# Designing a minibinder against flagellar FliJ

A helical protein surface poses an awkward chemical problem. It offers few deep pockets, and its greasy side chains lie among lysines and glutamates. A binder has to cover the nonpolar parts without stranding a charge away from water or a partner. Here the target was the flagellar protein FliJ from Eubacteriales, and the binder was a helical miniprotein of 80 residues. All structures and changes in binding described below were computed, and none was measured.

Target sequence: MKKFRFQLDTVLRYKTQILDIRLAEHGTALAQVRKQEGVLEQATRNRVACEEEYRQKKAEGLTIADAMKYETGIEVLERTVRREAEKLRELRKLEEEKRARLVEAKQETQSLEKLKDIKRGEYDAAAAKAEEKEIDDLVMARRSAASREQQSV

Starting binder: GLEERIEEFRLEMLETARDLAKLLKAEGGLTPATIRTIESIPETALIAFAADNGLTPEQTNAIREKLGPEVAETIEEVAQ

Predicted starting complex, target first:
């Protein structure tokens, strides 16, 4: 009985290498997203801290000039938050594109692996049937030989 | 000869396309994504076959142009 061989193993190995590349590309894009999430979080904390300080100073009493300085500073921090959020949105779009490519590469390898499993199952069933027939043929040959020998006596 | 190996390769790819189409149809149906998967595998195998047999780009393109429509037809037959 010949050993089981999947004819597309070379293609499966190549597609697996492509999958590894897609995994690395997506990992890099995700790391960029996580880094920018930290940047945006810090910018948000800075804005909130400034707003809280302004509220406390207003309760103590502020000149109009000092109040305008706080409002101008808060406006700058708000622009920074918006800018960093836009950068994060762009990085998330890139991460989604890399994720889609990764999913496609996974689909290709999984489909080939499933086909390989099906072909192995078909091979195993054929091998079992061939073994069963070989045994049956041996039993029938022994019965025929025994019958001929009995007749010659 | 080379022409006999090309014919054998082509027939093998059509059988592969049929097997994959049946598998994926049974699992969830034939969508544009699964059809792209079925089509990509014979293309990858063609590149390997061309390298193994020293085919020129012109010879490889000739096989691709014949094989592509045949794979598409095989997928349609399974989809019915």
């Amino acid at each position: 009985m010949k050993k089981f061989r999947f004819q597309l193993d070379t293609v499966l190995r190549y597609k697996t290498q492509i999958l590894d590349i897609r995994l690395a590309e997506h990992g890099t894009a995700l790391a960029q997203v996580r880094k920018q999430e930290g940047v945006l979080e810090q910018a948000t904390r800075n804005r909130v801290a400034c707003e809280e300080e302004y509220r406390q100073k207003k309760a103590e009493g502020l000149t109009i000039a000092d109040a305008m300085k706080y409002e101008t500073g808060i406006e700058v921090l708000e622009r920074t938050v918006r800018r960093e959020a836009e950068k994060l949105r762009e990085l998330r779009k890139l991460e989604e594109e890399k994720r889609a490519r990764l999913v496609e590469a996974k689909q290709e390898t999984q489909s080939l692996e499933k086909l390989k499993d099906i072909k192995r199952g078909e091979y195993d069933a054929a091998a079992a049937k061939a073994e069963e027939k070989e045994i049956d043929d041996l039993v029938m040959a022994r019965r025929s030989a025994a019958s001929r020998e009995q007749q010659s006596v | 000869g080379l022409e006999e190996r090309i014919e054998e390769f082509r027939l093998e790819m059509l059988e592969t396309a049929r097997d994959l189409a049946k598998l994926l149809k049974a699992e969830g149906g034939l969508t544009p994504a699964t059809i792209r998967t079925i089509e990509s595998i014979p293309e990858t195998a063609l590149i390997a076959f061309a390298a193994d047999n020293g085919l020129t780009p012109e010879q490889t393109n000739a096989i691709r142009e014949k094989l592509g429509p045949e794979v598409a037809e095989t997928i349609e037959e399974v989809a019915q």

In the starting model, two binder helices met the target. On helix 1, E12 lay against target Q7, T16 against L8, and L20 against S111 and L115. Binder D19 touched L115 and formed a salt bridge with K119, while L23 and E27 both met K114, the latter through a salt bridge.

On helix 2, R36 paired with target E104, T37 rested on Q107 and E108, and S40 hydrogen-bonded to E108. Binder I41 covered L112, and T44 sat against V11, Y14 and K15, with a hydrogen bond to the lysine.

A script chose the changes, and each trial was built on and compared with the incumbent, the best design up to that point. Changes always refer to binder residues.

Trial 1. Together, T16W, L20I and S40T were predicted to destabilize the complex severely. The old side chains had contacted target L8, S111, L115 and E108, but the variant could not be placed reliably. Tryptophan is much bulkier than threonine, and the other two changes add branching next to the backbone. Any of them might have spoiled the fit.

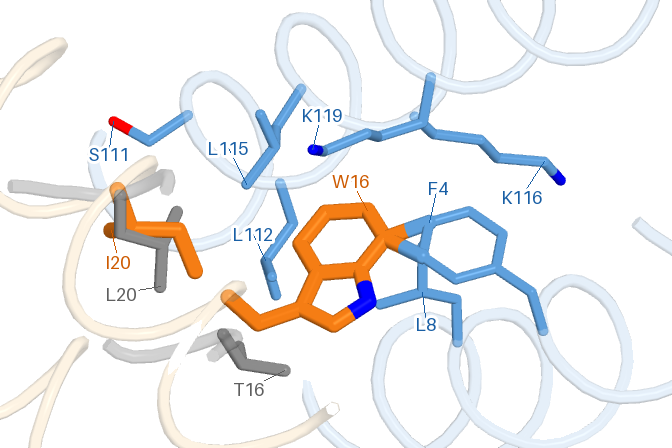
T16W and L20I near target L8, S111 and L115, with old side chains gray, new ones orange and target residues blue. The close-ups each come from a single predicted structure, whose polar contacts are dashed; only those that persist from model to model count as bonds in the text.

Trial 2. With M13S, L23F and R36Q, predicted binding was far weaker. Binder M13 had only grazed target L8, but L23 had rested on K114 and R36 had paired with E104. Glutamine cannot keep that charge pair, and phenylalanine needs more room than leucine. With no trustworthy model of the new complex, the cause stayed open.

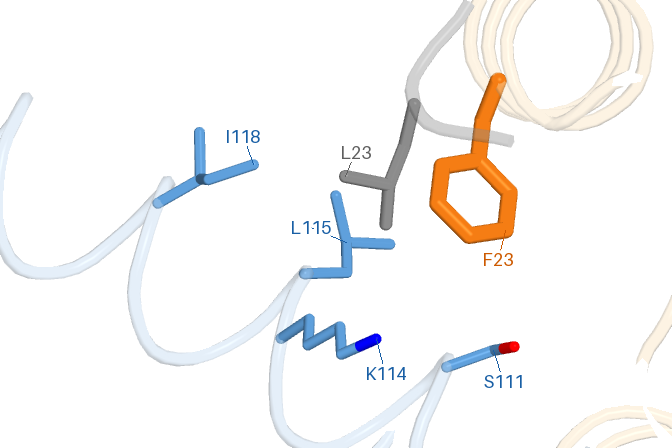
L23F beside target K114, L115 and I118, with the variant laid onto the earlier design's pose.

Trial 3. L20F alone weakened predicted binding. The ring kept leucine's contacts with target S111 and L115 and also reached L112. However, binder D19 lost touch with L115, T37 lost Q107, and S40 traded its hydrogen bond with E108 for one with K15. The larger side chain seems to have gained its own contact by disturbing both helices.

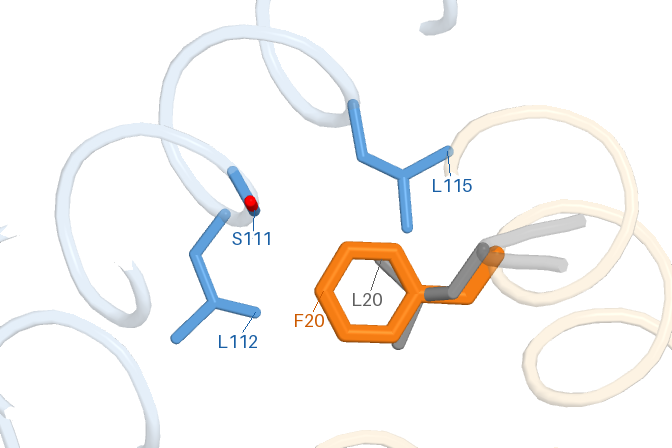
L20F against target S111, L112 and L115.

Trial 4. The combination of E12D, M13Q and E27K made predicted binding much weaker. No dependable pose emerged to replace the old contacts with target Q7, L8 and K114. E27K is a natural suspect, since it puts a positive charge where an acid had paired with K114, but it was not tested separately.

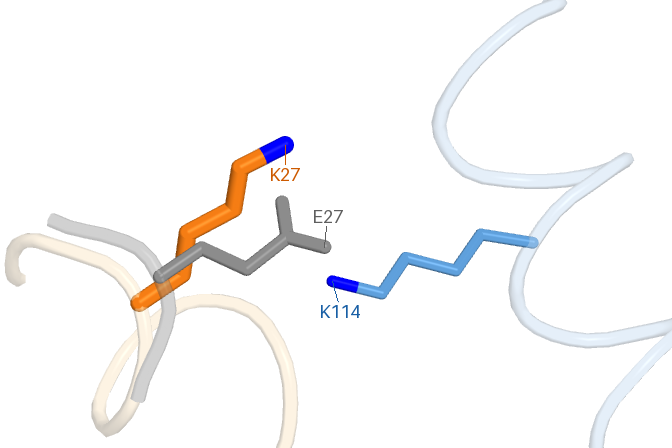
E27K beside target K114.

Trial 5. L24H left predicted binding about the same. Leucine had just brushed target Q107 and S111, whereas histidine hydrogen-bonded to S111. Elsewhere, binder R36 lost its salt bridge to E104. The new bond brought no net benefit, and the starting design remained the incumbent.

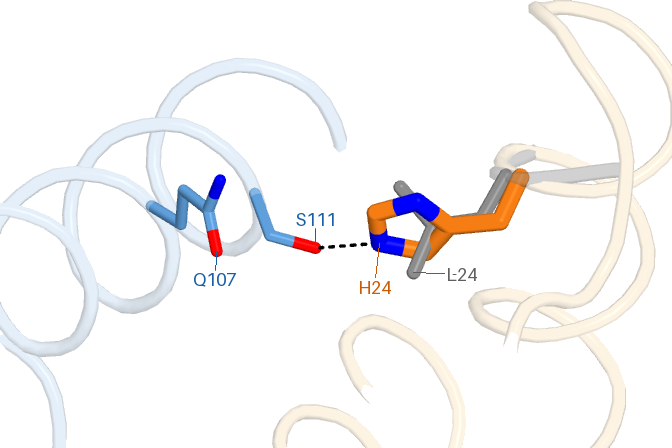
L24H near target Q107 and S111.

Trial 6. L20V, L23F and A45I were predicted to destabilize the complex greatly. The two leucines had covered target S111, L115 and K114, while A45 lay at the fringe of L8 and V11. Shrinking one side chain and enlarging two may have made the surfaces a poor match, though the pose was too uncertain to tell.

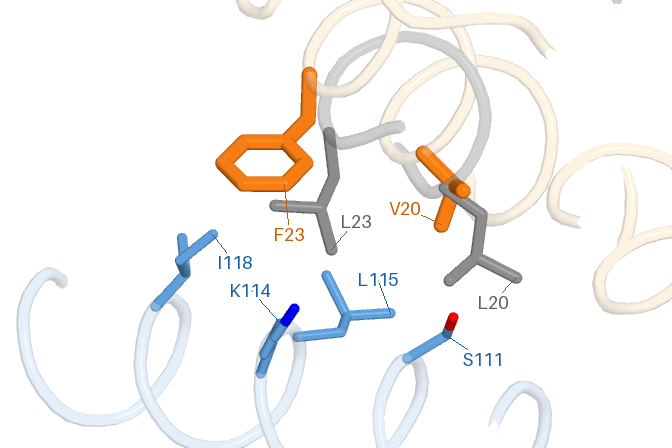
L23F and L20V near target S111, K114 and L115, with the variant laid onto the earlier design's pose.

Trial 7. Predicted binding fell steeply with T16I, L20V and S40A. Isoleucine removed the hydroxyl beside target L8, valine shortened the reach toward S111 and L115, and alanine could not hydrogen-bond to E108 as serine had. No reliable arrangement was found, so the blame could not be divided.

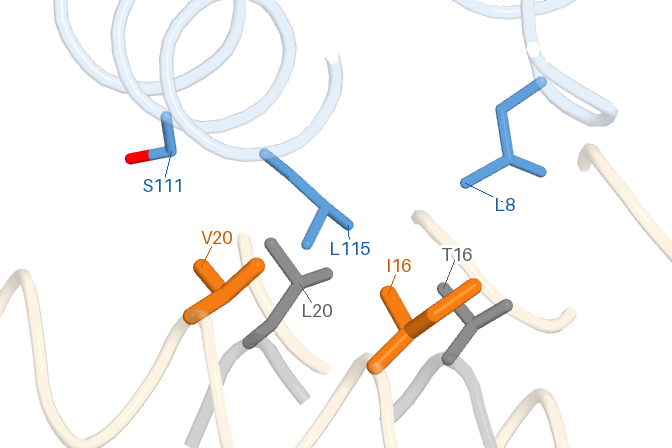
T16I and L20V near target L8, S111 and L115.

Trial 8. A variant carrying L20F, E27D and S40T was predicted to bind far more weakly, and its position on the target was unresolved. L20F had already been unfavorable alone. The shorter aspartate may also have struggled to reach target K114, and threonine's extra methyl may have hindered the bond to E108.

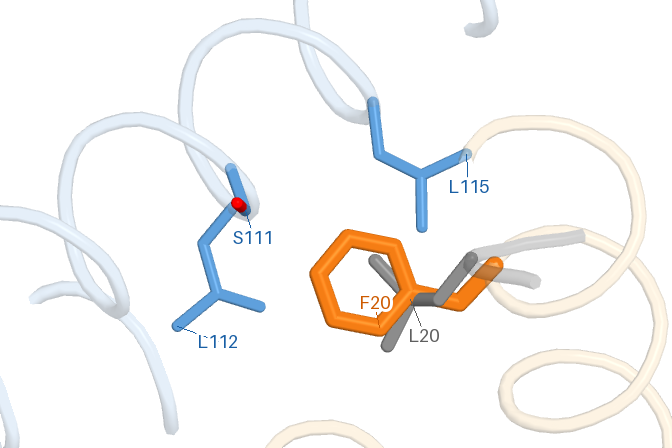
L20F near target S111, L112 and L115.

Trial 9. A48F was predicted to stabilize the complex. Alanine at this helix 2 position had made no consistent contact, but phenylalanine reached target T10 and Y14. The ring probably helped by covering unused surface beside the patch held by binder T44, and no other contacts were lost. This variant became the incumbent.

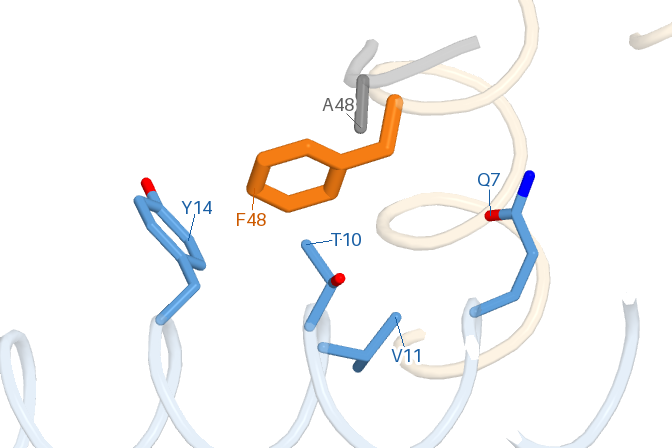
A48F near target T10, V11 and Y14.

Trial 10. G1S, E12L and E39R gave stronger predicted binding. In the incumbent, E12 no longer held its early contact with target Q7, and leucine restored it. Positions 1 and 39 had no steady contact before or after. Nonpolar packing against Q7 is a plausible explanation, but the changes were not separated, and all three were carried forward.

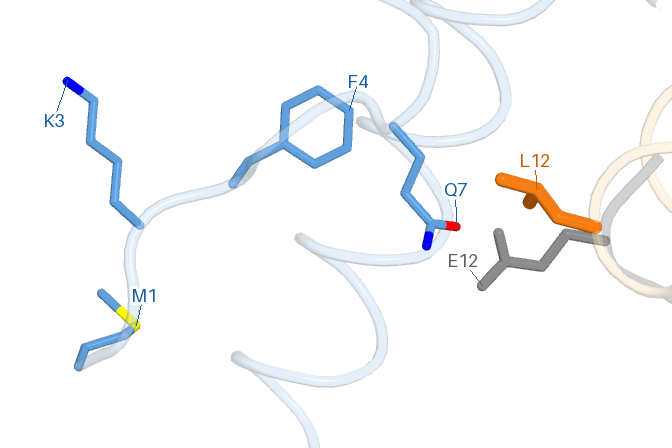
E12L near target F4 and Q7.

Trial 11. Q59E made essentially no difference to predicted binding. Neither glutamine nor glutamate at this helix 3 position engaged the target, so the added charge had no evident partner there. The incumbent kept Q59.

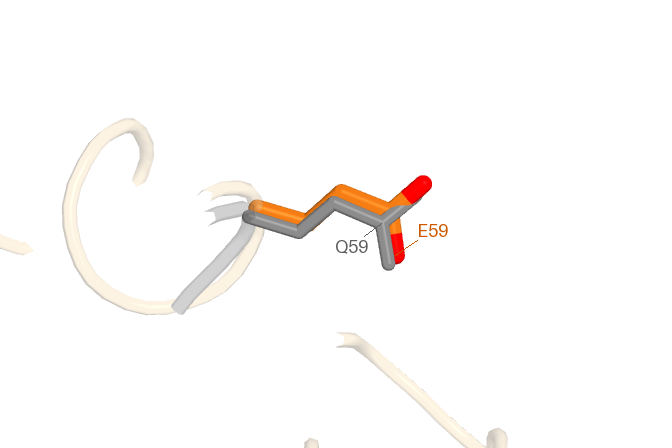
Q59E, with no target residue close enough to be drawn.

Trial 12. On its own, T16R was predicted to destabilize the complex drastically. Threonine had fitted against target L8, and with arginine there was no credible pose. A long, charged side chain probably suits this spot poorly. Tryptophan and isoleucine had also appeared here in unfavorable combinations, consistent with a preference for something small.

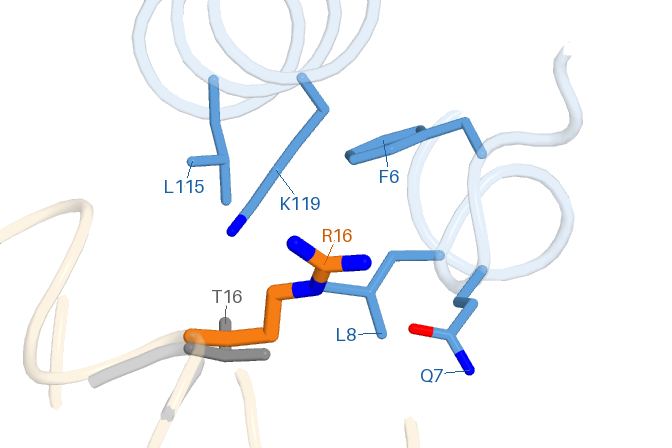
T16R near target Q7, L8 and K119, with the variant laid onto the earlier design's pose.

Trial 13. Predicted binding was weaker with L24F, S40D and F48L. Binder F24 made firmer contact with target S111, and L48 kept T10 and Y14 while adding V11. At position 40, however, a hydrogen bond to E108 gave way to two negative charges close together. That repulsion is a likely contributor, although losing the ring at 48 may also have mattered.

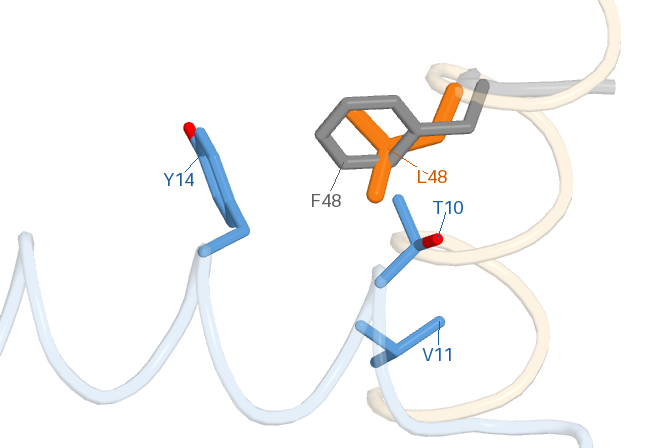
F48L against target T10, V11 and Y14.

Trial 14. L20D sharply weakened predicted binding. Aspartate still touched target L115 but lost S111, and it formed a salt bridge with K119 while binder D19 lost its own. The contacts of binder L23 with K114 and T37 with Q107 also disappeared. Taken with L20F, this suggests that position 20 needs both leucine's nonpolar character and roughly its shape.

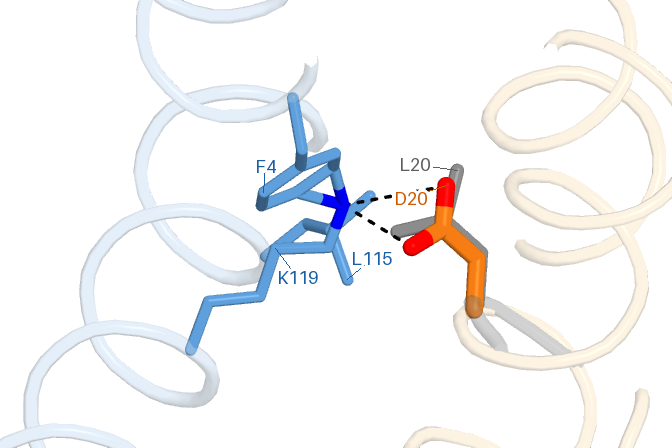
L20D near target L115 and K119, with the old binder laid onto the new pose.

Trial 15. M13K, L24V and S40N led to much weaker predicted binding. The first two positions had been marginal, near target L8 and near Q107 and S111 respectively, while S40 had bonded to E108. Asparagine can form hydrogen bonds too, but needs more space and a different geometry. The variant could not be positioned well enough to check that idea.

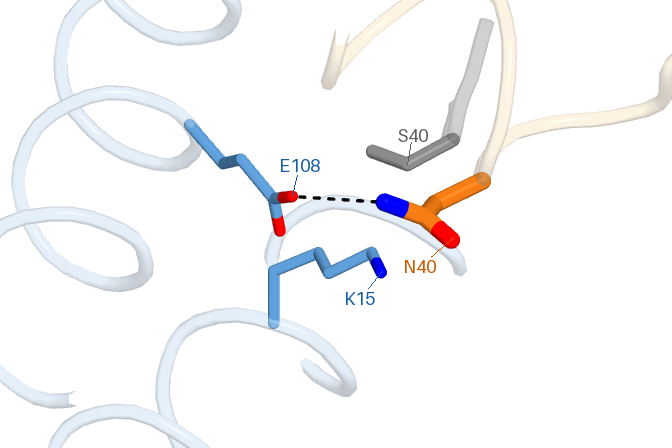
S40N near target K15 and E108.

Trial 16. The set S40A, I41A and F48M was predicted to be strongly destabilizing. Binder A40 lost the hydrogen bond to target E108, and A41 only skimmed V11 and L112, where isoleucine had sat firmly on L112. Binder T37 also lost Q107. Methionine at 48 reached T10, V11 and Y14, so the thinned middle of helix 2 looks the likelier problem.

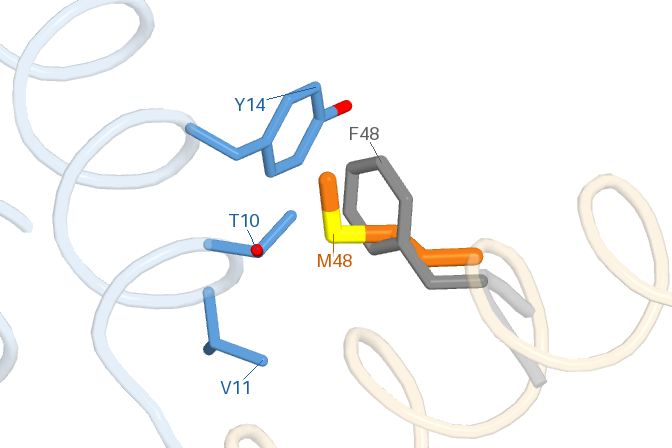
F48M against target T10, V11 and Y14.

Trial 17. With L23A, S40P and A45V, the binder was predicted to hold on far more weakly. Binder A23 still touched target K114, V45 settled against L8 and V11, and P40 met E108 without a hydrogen bond. The pose shifted, breaking the packing of binder T16 on L8, D19 on L115 and E27 on K114. Proline tends to distort helices and may have contributed to that movement.

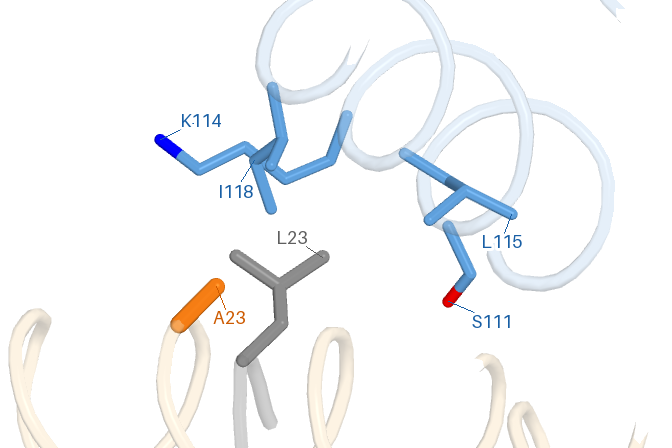
L23A near target S111, K114 and L115.

Trial 18. D19M, P42L and T74I strengthened predicted binding. Methionine gave up aspartate's salt bridge with target K119, but kept L115 and added packing on I118 and K119. Binder S40 also gained a hydrogen bond to K15. A flexible nonpolar chain plausibly suits this patch, since lysine's stem is itself greasy. Positions 42 and 74 made no steady target contact, though replacing proline may have steadied helix 2, so the credit cannot go to M19 alone. All three changes entered the incumbent.

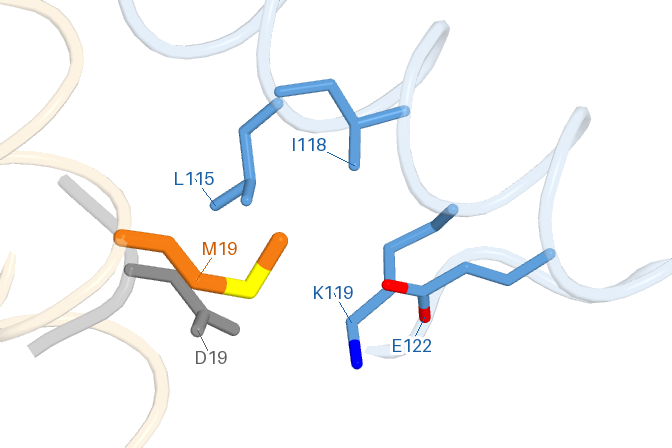
D19M near target L115, I118 and K119.

Trial 19. L24Y, T44D and F48W were predicted to destabilize the complex. Binder Y24 lay against target S111 and hydrogen-bonded to it, and W48 kept T10 and Y14. Binder D44 turned threonine's hydrogen bond with K15 into a salt bridge but lost V11. The packing of binder L20 on L115, E27 on K114 and T37 on Q107 also went. The new polar bonds apparently did not repay the poorer fit.

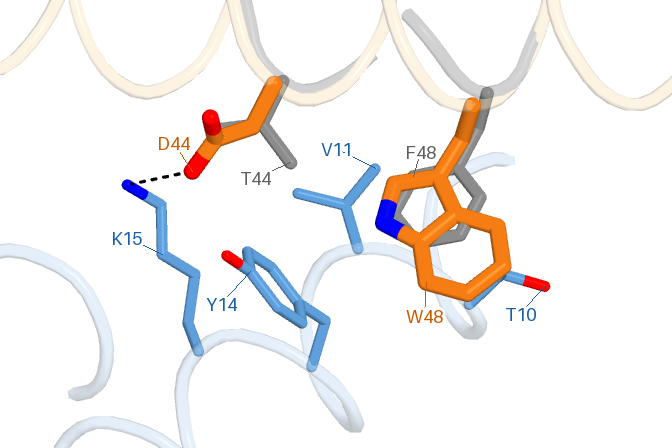
T44D and F48W near target T10, V11, Y14 and K15.

The best design overall came from trial 18 and carried G1S, E12L, D19M, E39R, P42L, A48F and T74I. Its predicted binding was far stronger than the starting design's, and its interface was modelled with confidence. In that model, binder E15 supplied a salt bridge to target K119, and the original pairing of binder R36 with E104 was absent.

Final binder: SLEERIEEFRLLMLETARMLAKLLKAEGGLTPATIRTIRSILETALIFFAADNGLTPEQTNAIREKLGPEVAEIIEEVAQ

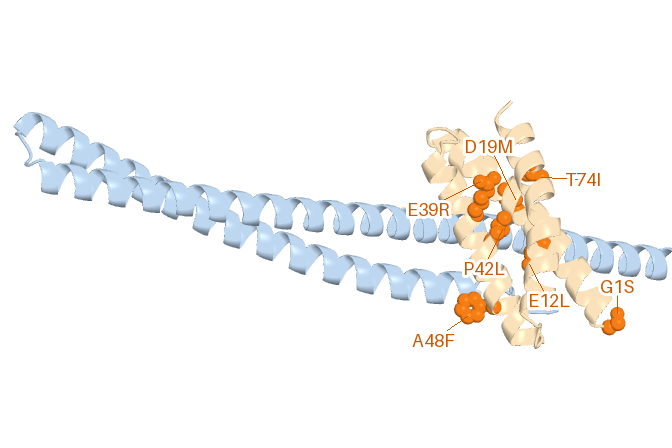
The whole final complex, with the target pale blue, the binder pale orange and the side chains that differ from the start shown as orange spheres.

For this FliJ site, the predictions favor a close-fitting, largely nonpolar interface with a few well-placed polar partners. On binder helix 1, the clearest preferences were leucine at 20, against target S111 and L115, and a small residue such as threonine at 16, against L8. The best design also placed nonpolar side chains at 12, 19 and 23, covering target Q7 and the stretch from K114 to K119, with glutamates at 15 and 27 pairing with those two lysines.

On helix 2, the predictions favor phenylalanine over alanine at 48, against target T10 and Y14. They also support keeping T37 against Q107 and E108, the small hydroxyl of S40 between K15 and E108, the bulk of I41 over L112, and T44 against V11, Y14 and K15. That support is less direct, because T37 was never changed and the others changed only in combinations.

The changes to avoid, by these predictions, are an acid or a phenyl ring at 20 and arginine at 16. An acid or proline at 40 and a positive charge at 27 also look risky, though none was tested alone. A new hydrogen bond or salt bridge was no guarantee of stronger predicted binding, especially when existing packing was lost along the way.